# Substitutions in a minibinder against a Bacillaceae oxidoreductase

The target is an SDR family NAD(P)-dependent oxidoreductase from Bacillaceae.

Target sequence: MEYAFLSSALRTSNAALPAYNATEAGIVSLSKSLASRYAKRKIRVNVISPGPIDTPLARKLYGTEDGFQKAYKQHPRGSFGTPLEIAKVVYFLSSEDASYINGHNLVVDG

Starting binder: MRAVLRAGVEEARRRGLPAGLGRDPPVFIGRRPRSDPDPRAEVAVIPVRSLADLARVARVVRRIARRYPDADGRVIILLRDPGDQ

Backbone model:
């Protein structure tokens, strides 16, 4: 597990994108299947796909504060998302306000 | 990923819902006491980093269906990539 994280910086090239794309496609497909299978049991299954988030791990992966700030400011809204912004979406999807959302991949990337 | 899960617990608590970090699944948000007369939900937030995590997602959904037959389920898969949170 930890070695997979250490190699993630080495996979920021094109090679890393196919593995991520395959994982996204696989989990979205699985979530739709599970959502359909368990709908009558009143179990909803949804996916959140976050964009870049300002975390200590993200700051560490850029290696320098200057490198992080350059990417951070280049984001279309001028900042990355926050953990709280993602958490609010998690809360929403877990609530009755999202009762008709099922088998969905919600991109949350600002 | 822990930062997002912790923030989710804090936000749920701010909104007056019981919440806490769990074990399997790693996060529970929502109704805990069975004395509540309204529909009860079991909430699972499952981080997925790779295809190797897919089996865990299916196991969690099945566990909710079997262990909590009188509860609604809310399964939220939090997709991670190695370069993001």
């Amino acid at each position: 597990m930890e070695y997979a994280f250490l190699s993630s910086a080495l996979r920021t090239s094109n090679a890393a994108l196919p593995a991520y794309n395959a994982t996204e496609a696989g989990i979205v497909s699985l979530s739709k299947s599970l959502a359909s299978r368990y709908a009558k049991r009143k179990i909803r299954v949804n996916v959140i796909s976050p964009g870049p988030i300002d975390t200590p791990l993200a700051r560490k992966l850029y290696g320098t504060e200057d490198g992080f700030q350059k990417a951070y400011k280049q984001h279309p809204r001028g900042s990355f998302g926050t953990p709280l912004e993602i958490a609010k979406v998690v809360y929403f999807l877990s609530s009755e306000d999202a009762s008709y959302i099922n088998g969905h991949n919600l991109v949350v990337d600002g | 990923m822990r930062a997002v899960l912790r923030a989710g617990v804090e936000e749920a608590r701010r909104r007056g819902l019981p919440a806490g970090l769990g074990r399997d699944p790693p996060v529970f948000i929502g109704r805990r006491p069975r004395s509540d007369p309204d529909p009860r939900a079991e909430v699972a937030v499952i981080p997925v980093r790779s295809l190797a995590d897919l089996a865990r997602v299916a196991r969690v959904v099945r566990r909710i269906a079997r262990r909590y037959p009188d509860a609604d389920g809310r399964v939220i898969i939090l997709l991670r990539d190695p370069g993001d949170q």

All structures and binding outcomes here are computed predictions, not measurements.

## V45->R, I64->Y and V75->K

Binder V45, in strand 3, grazes target V90, and I64, in helix 2, touches target I43. In strand 4, V75 rests against target V45 and pairs its backbone with target R44 and N46.

Predicted binding moves sharply downward, so the starting design remains the baseline. The variant cannot be placed reliably on the target. Burying positive charges against nonpolar surface is a plausible cause, though the substitutions are not separated.

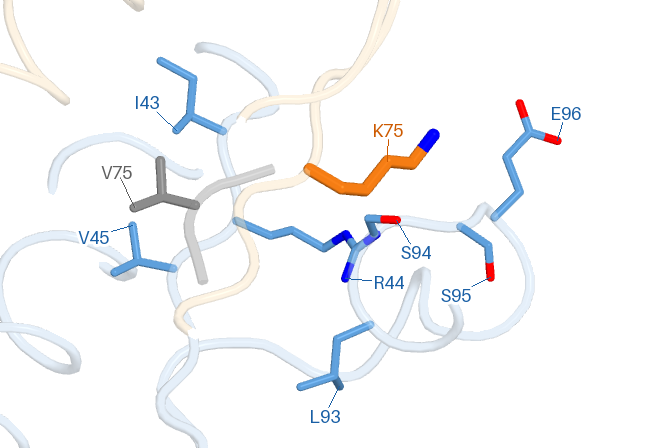
V75->K laid onto the earlier pose, with the old side chain gray, the new orange, and target residues including R44 and V45 blue. These views use one predicted model apiece and draw its polar contacts as dashes; some don't hold up in repeat predictions, and the text doesn't count them.

## L21->V and L54->F

Binder L21, in strand 1, has no consistent partner, while L54, in helix 2, meets target G26, I27 and L30.

The predicted effect is neutral, and neither substitution is kept. Phenylalanine also reaches target T23, but binder L51 loses target A22 and T23, suggesting an even exchange.

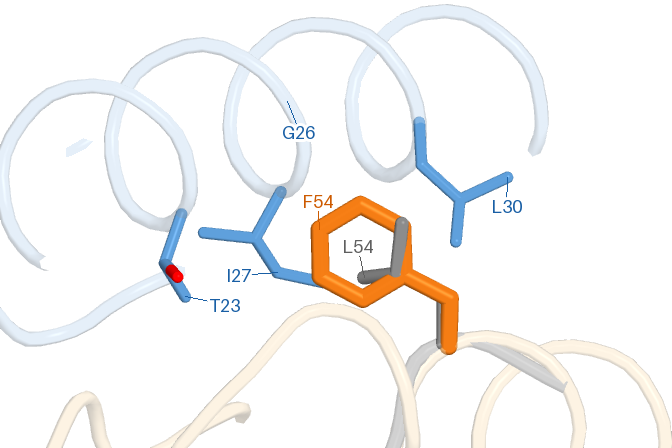
L54->F beside target T23, G26, I27 and L30.

## R2->L and P82->A

Binder R2, in helix 1, makes no lasting contact, and loop residue P82 brushes target R11.

The pair makes the modelled interaction neither stronger nor weaker and is set aside. A82 meets target Y20 while L2 stays unengaged, so both positions appear peripheral here.

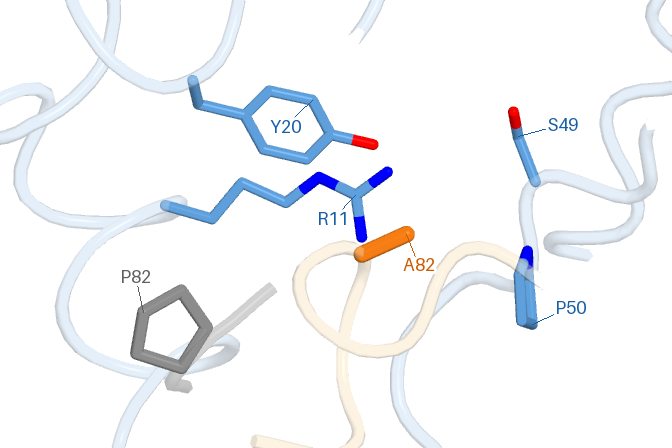
P82->A near target R11 and Y20, with the old binder laid onto the new pose.

## G73->L and R74->I

In binder strand 4, G73 pairs with the backbone of target K42 and R44. R74 touches target S94 and the similarly charged R44.

The binding prediction is unchanged, and the baseline stands. L73 preserves the pairing and reaches target I43, while I74 removes the like-charge encounter. Binder I64 loses target I43, perhaps offsetting these gains.

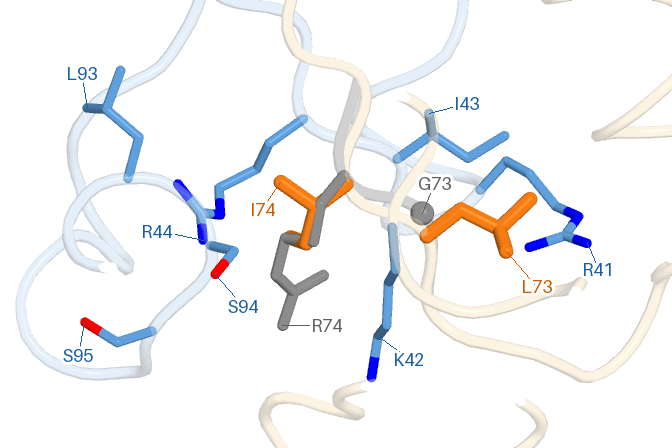
G73->L and R74->I near target K42, I43, R44 and S94.

## A7->K and A12->L

These alanines in binder helix 1 touch target P83 and Y91, respectively.

Modelled binding moves neither up nor down, so both alanines stay. K7 retains target P83, and L12 meets target L84 and A87. Binder R15 leaves target Y91 and approaches the positive K88, which may cancel any packing benefit.

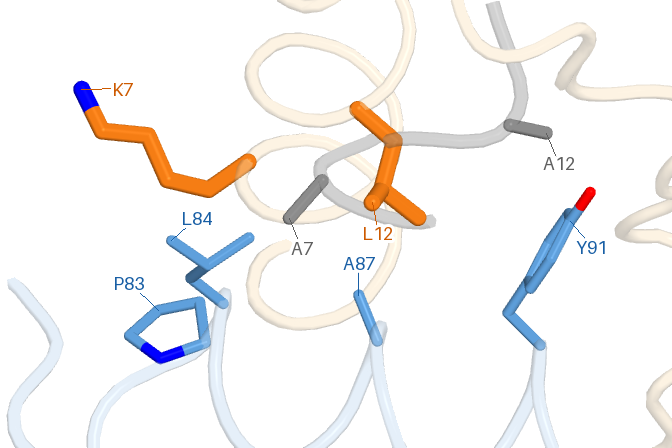
A7->K and A12->L with target P83, L84, A87 and Y91.

## R15->Y and P69->N

Binder R15, in helix 1, lies against target Y91, and loop residue P69 skims target R41.

The computed effect is neutral, leaving the baseline in place. Y15 keeps the same partner, suggesting that its ring can stand in for arginine's long side chain. N69 has no stable contact, and binder Y68 loses its hydrogen bond to target R41.

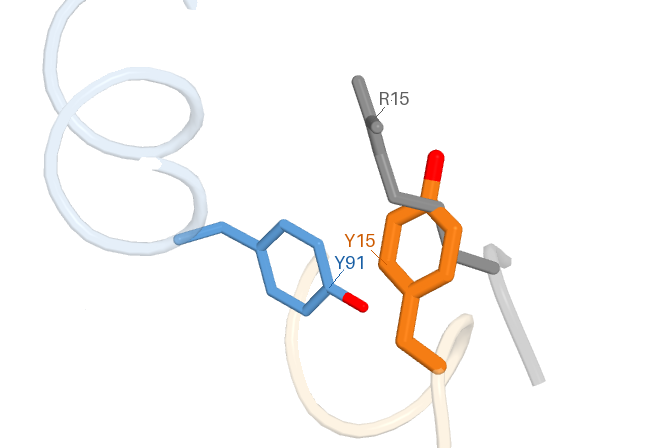
R15->Y beside target Y91.

## D72->N, R74->I and L79->P

In binder strand 4, D72 touches target K42, and R74 target R44 and S94. Just beyond, L79 contacts target Y20, E24 and S49 and bonds to the backbone of target I48.

The predicted interaction is weaker, and the variant is dropped. The pose shifts: I74 pairs with target R44 and N46, previously binder V75's partners, while P79 makes only glancing contact. Proline lacks a backbone NH and may upset the strand's register, especially as R74->I is tolerated in the earlier variant.

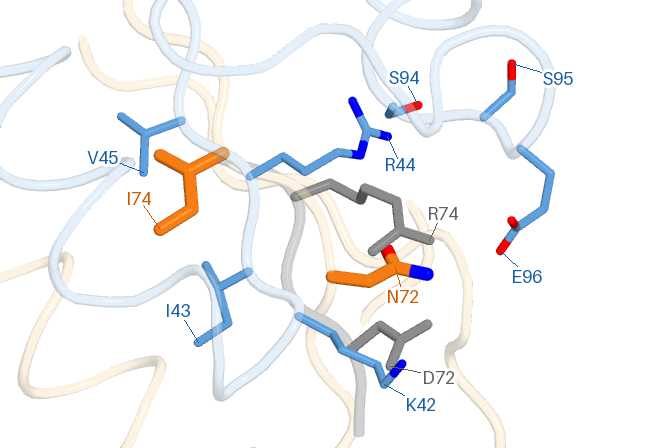
D72->N and R74->I near target K42, I43, R44 and V45.

## A7->E, E11->L and R80->P

In binder helix 1, A7 touches target P83 and E11 touches target K88. Loop residue R80 grazes target Y20.

The binding prediction improves, and this variant becomes the baseline. E7 adds target L84, L11 adds target Y91, and P80 lightly meets target Y20 and P50. Broader coverage of the target helix, including nonpolar leucine against an aromatic ring, may explain the gain, but no substitution is isolated.

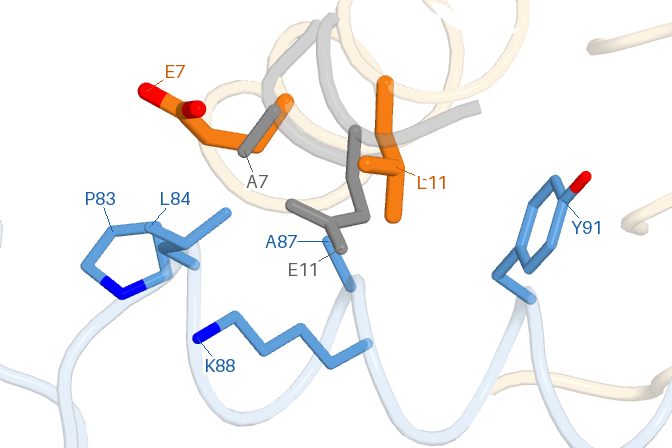
A7->E and E11->L with target P83, L84, K88 and Y91.

## E7->W, I77->Q and P80->W

Binder E7 touches target P83 and L84, and P80 brushes target Y20 and P50. In strand 4, I77 sits against target I27 and V47 and pairs with target N46 and I48.

The predicted effect is strongly detrimental, and the baseline holds. W7 keeps its partners, but the pose shifts. Q77 turns to target V90, L93 and S94, while W80 pairs with target I48. A polar residue at a hydrophobic site and a bulky ring nearby probably displace the strand.

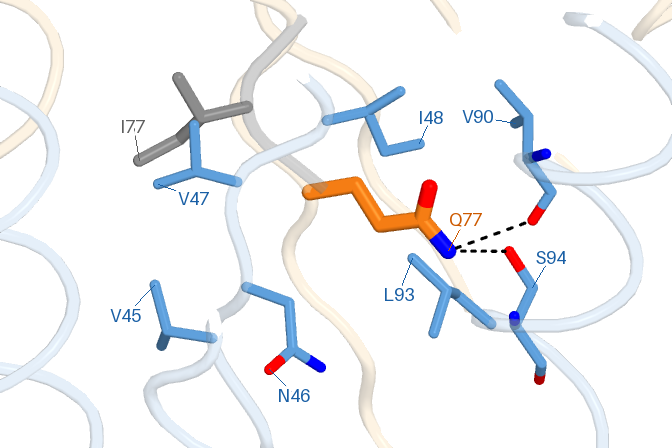
I77->Q with target N46, V47, I48, V90 and S94.

## I64->F, R74->E and I76->L

Binder I64 touches target I43 and hydrogen-bonds to target R41. R74, near target R44, now bonds to target S94 and forms a salt bridge with target E96. In strand 4, I76 contacts target I48, V90, L93 and S94.

The modelled interaction is weaker, so none is kept. E74 gains a salt bridge to target R44 but forfeits arginine's bonds, F64 loses the hydrogen bond, and L76 loses target I48 and S94. These losses apparently outweigh the new charge pairing.

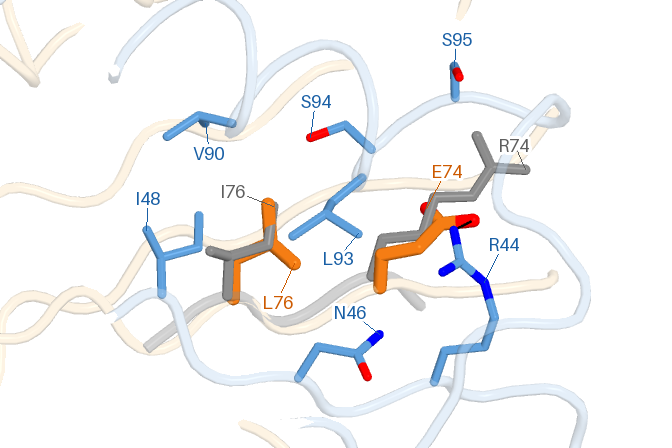
R74->E and I76->L near target R44, I48, L93 and S94.

## L54->F and A65->K

In binder helix 2, L54 touches target I27 and L30, and A65 touches target Y38.

The binding prediction is unchanged, as is the baseline. F54 adds target S31 and L34, and K65 adds target R41 and I43. Repulsion from target R41, together with contacts lost by binder I64, may absorb the benefit.

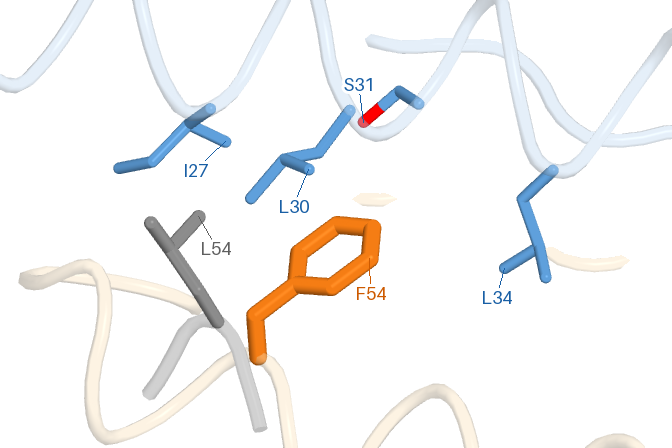
L54->F beside target I27, L30, S31 and L34.

## G8->Y and G83->A

Binder G8, in helix 1, only skims target A87, and loop residue G83 skims target L61.

Predicted binding moves upward, and both substitutions join the baseline. Y8 lies against target V90 and Y91, and A83 meets target A58. Each plausibly covers nonpolar surface left open by glycine and reduces backbone flexibility, though their shares are unknown.

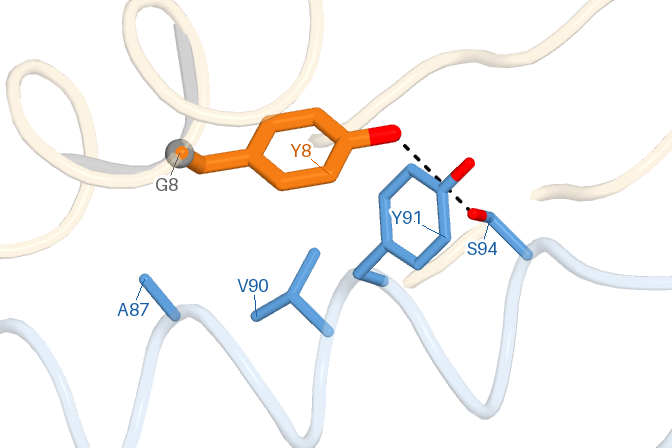
G8->Y with target A87, V90 and Y91.

## Y68->W and D72->E

Binder loop residue Y68 hydrogen-bonds through its backbone to target R41, and D72 touches target K42.

The expected effect on binding is neutral, and neither is adopted. Both contacts persist, with E72 also nearing the negative target E96. A backbone bond presumably gains little from a larger ring.

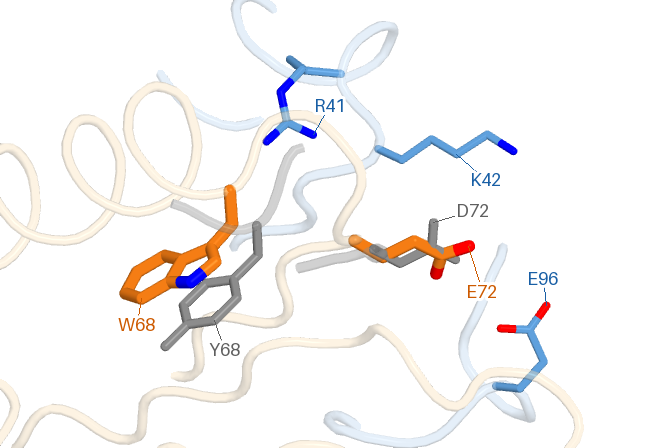
Y68->W and D72->E near target R41, K42 and E96.

## L21->V, L54->F and I76->V

Binder L21 remains unengaged, L54 touches target I27 and L30, and I76 meets target I48, L93 and S94.

The computed interaction is neither stronger nor weaker, so the baseline stays. F54 adds target T23 and G26 as binder L51 loses T23. V76 keeps its partners and adds target V90, suggesting that another beta-branched residue suits this strand.

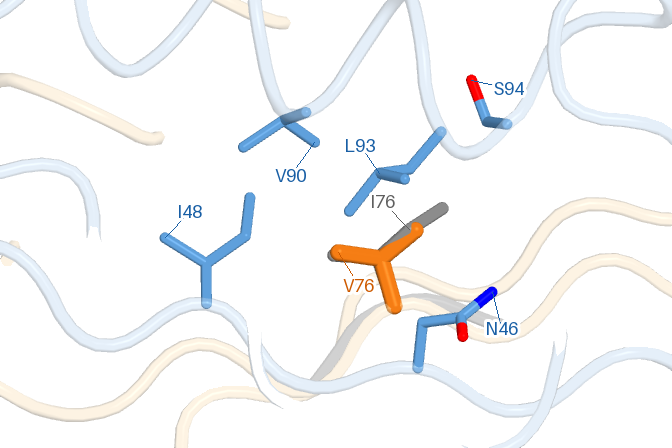
I76->V among target I48, V90, L93 and S94.

## V45->F and L54->Y

Binder V45 now rests against target V90, and L54 against target I27 and L30.

The binding prediction worsens, and the pair is discarded. F45 retains its partner, while Y54 adds packing and hydrogen bonds to the backbone of target T23 and I27. These contacts do not explain the decline, though crowding or the cost of burying a hydroxyl might.

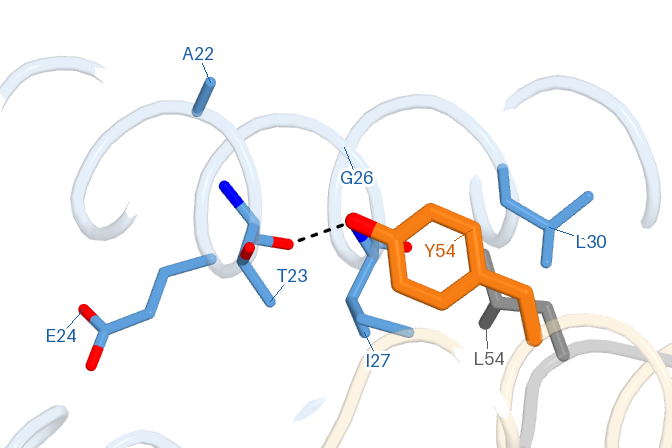
L54->Y beside target T23, G26, I27 and L30.

## L54->F, G73->V and P82->A

Binder L54 touches target I27 and L30, G73 pairs with target K42 and R44, and P82 now meets target G51 and P52.

Modelled binding moves downward, and the baseline is retained. F54 again adds target T23 and G26, A82 disengages, and V73 meets target I43 as binder I64 loses it. L54->F and P82->A both appear in earlier neutral variants, so valine or the combination may be responsible.

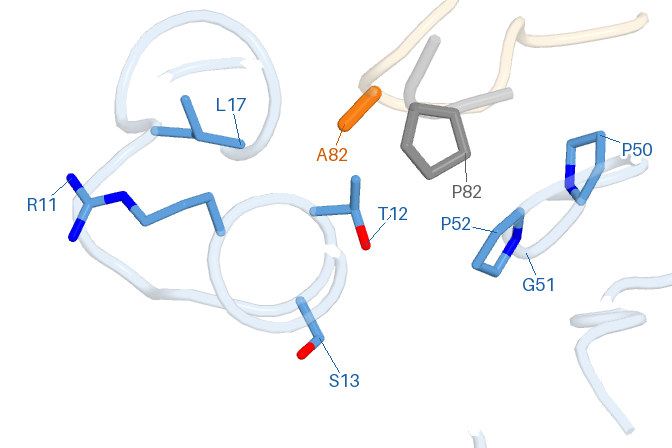
P82->A near target P50, G51 and P52.

## D38->N, D84->S and Q85->W

In the binder's loops, D38 grazes target E96, D84 grazes target L57, and Q85 touches target Y20.

The binding prediction is unchanged, and none carries forward. W85 spreads over target A19, Y20 and T23, but binder P82 loses target P52 and A83 loses target A58. The tail seems to trade one patch for another.

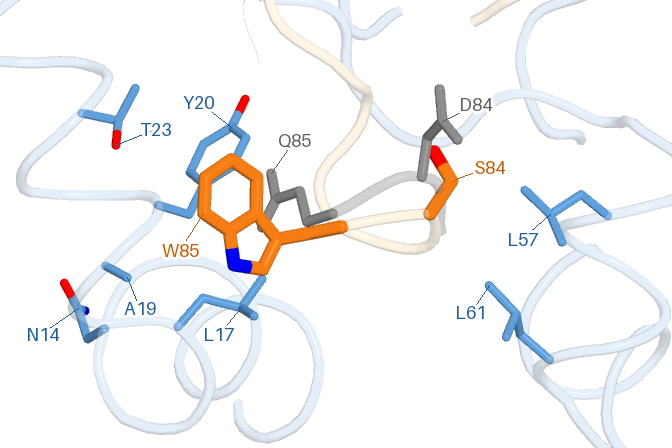
D84->S and Q85->W near target A19, Y20, T23 and L57.

## E7->P and L51->F

Binder E7, in helix 1, touches target P83 and L84, while L51, in helix 2, touches target T23 and G26.

The pair makes the predicted interaction weaker and is dropped. P7 keeps its partners, and F51 trades target G26 for A22. Proline may strain the helix, consistent with binder V4 losing target P83, but phenylalanine could also contribute.

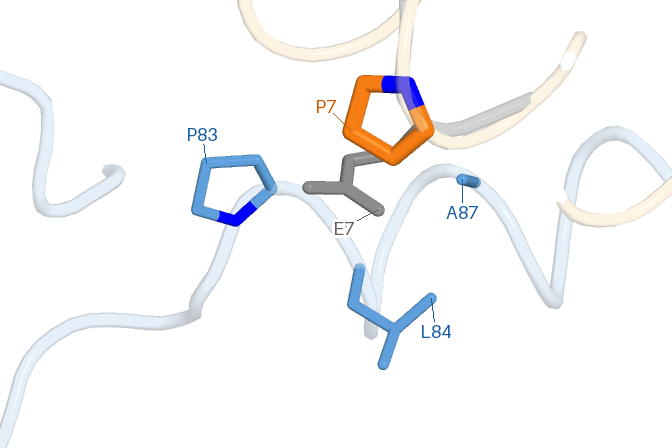
E7->P beside target P83, L84 and A87.

## Y8->F and P82->A

Binder Y8 contacts target V90 and Y91, and P82 contacts target G51 and P52.

The computed effect is neutral, and the baseline stands. F8 retains its partners, suggesting that the hydroxyl is dispensable. A82 keeps only target P52, at little apparent cost.

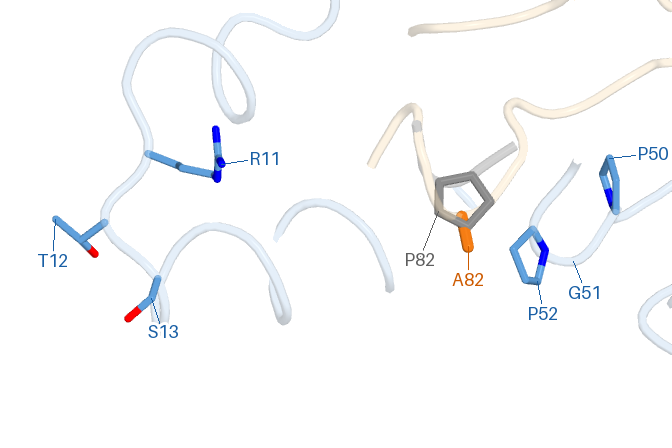
P82->A with target G51 and P52.

## The resulting design

The best design carries A7->E, G8->Y, E11->L, R80->P and G83->A. It is predicted to bind better than the start, with a confidently modelled interface.

Final binder: MRAVLREYVELARRRGLPAGLGRDPPVFIGRRPRSDPDPRAEVAVIPVRSLADLARVARVVRRIARRYPDADGRVIILLPDPADQ

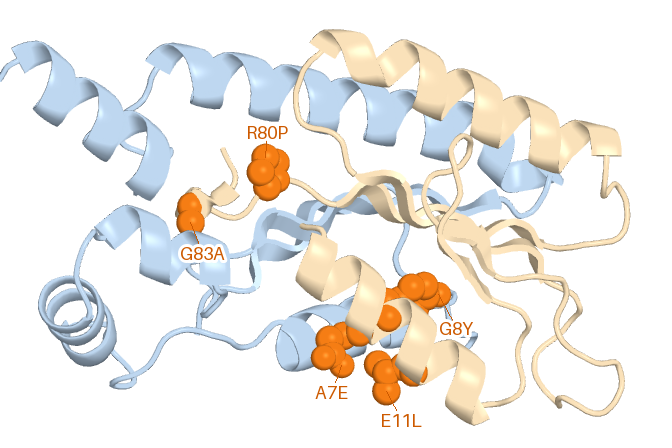
The final complex, with the target pale blue, the binder pale orange and the substituted side chains as orange spheres.

## What this target wants from a binder

The predictions favor a binder strand that extends the target's sheet. Binder G73, V75, I77 and L79 pair with the backbone of target K42, R44, N46 and I48. Hydrophobic side chains suit binder positions 75, 77 and 79, and either isoleucine or valine suits 76.

The binder's helices cover the flanking surfaces. In helix 1, the predictions favor an aromatic ring at 8 against target V90 and Y91, alongside E7 and L11. In helix 2, aliphatic L51, L54, V61 and I64 suffice against target T23, I27, L30, Y38 and I43, and no variant that enlarges them improves predicted binding. In the binder's tail, P80 and A83 offer compact nonpolar contact with target Y20 and A58.

Although drawn from combined substitutions, the predictions argue against charged or polar residues at binder positions 45, 75 and 77, proline at 7 or 79, valine at 73, and F45 together with Y54. They favor covering open surface while preserving the strand's register and its neighbors' contacts.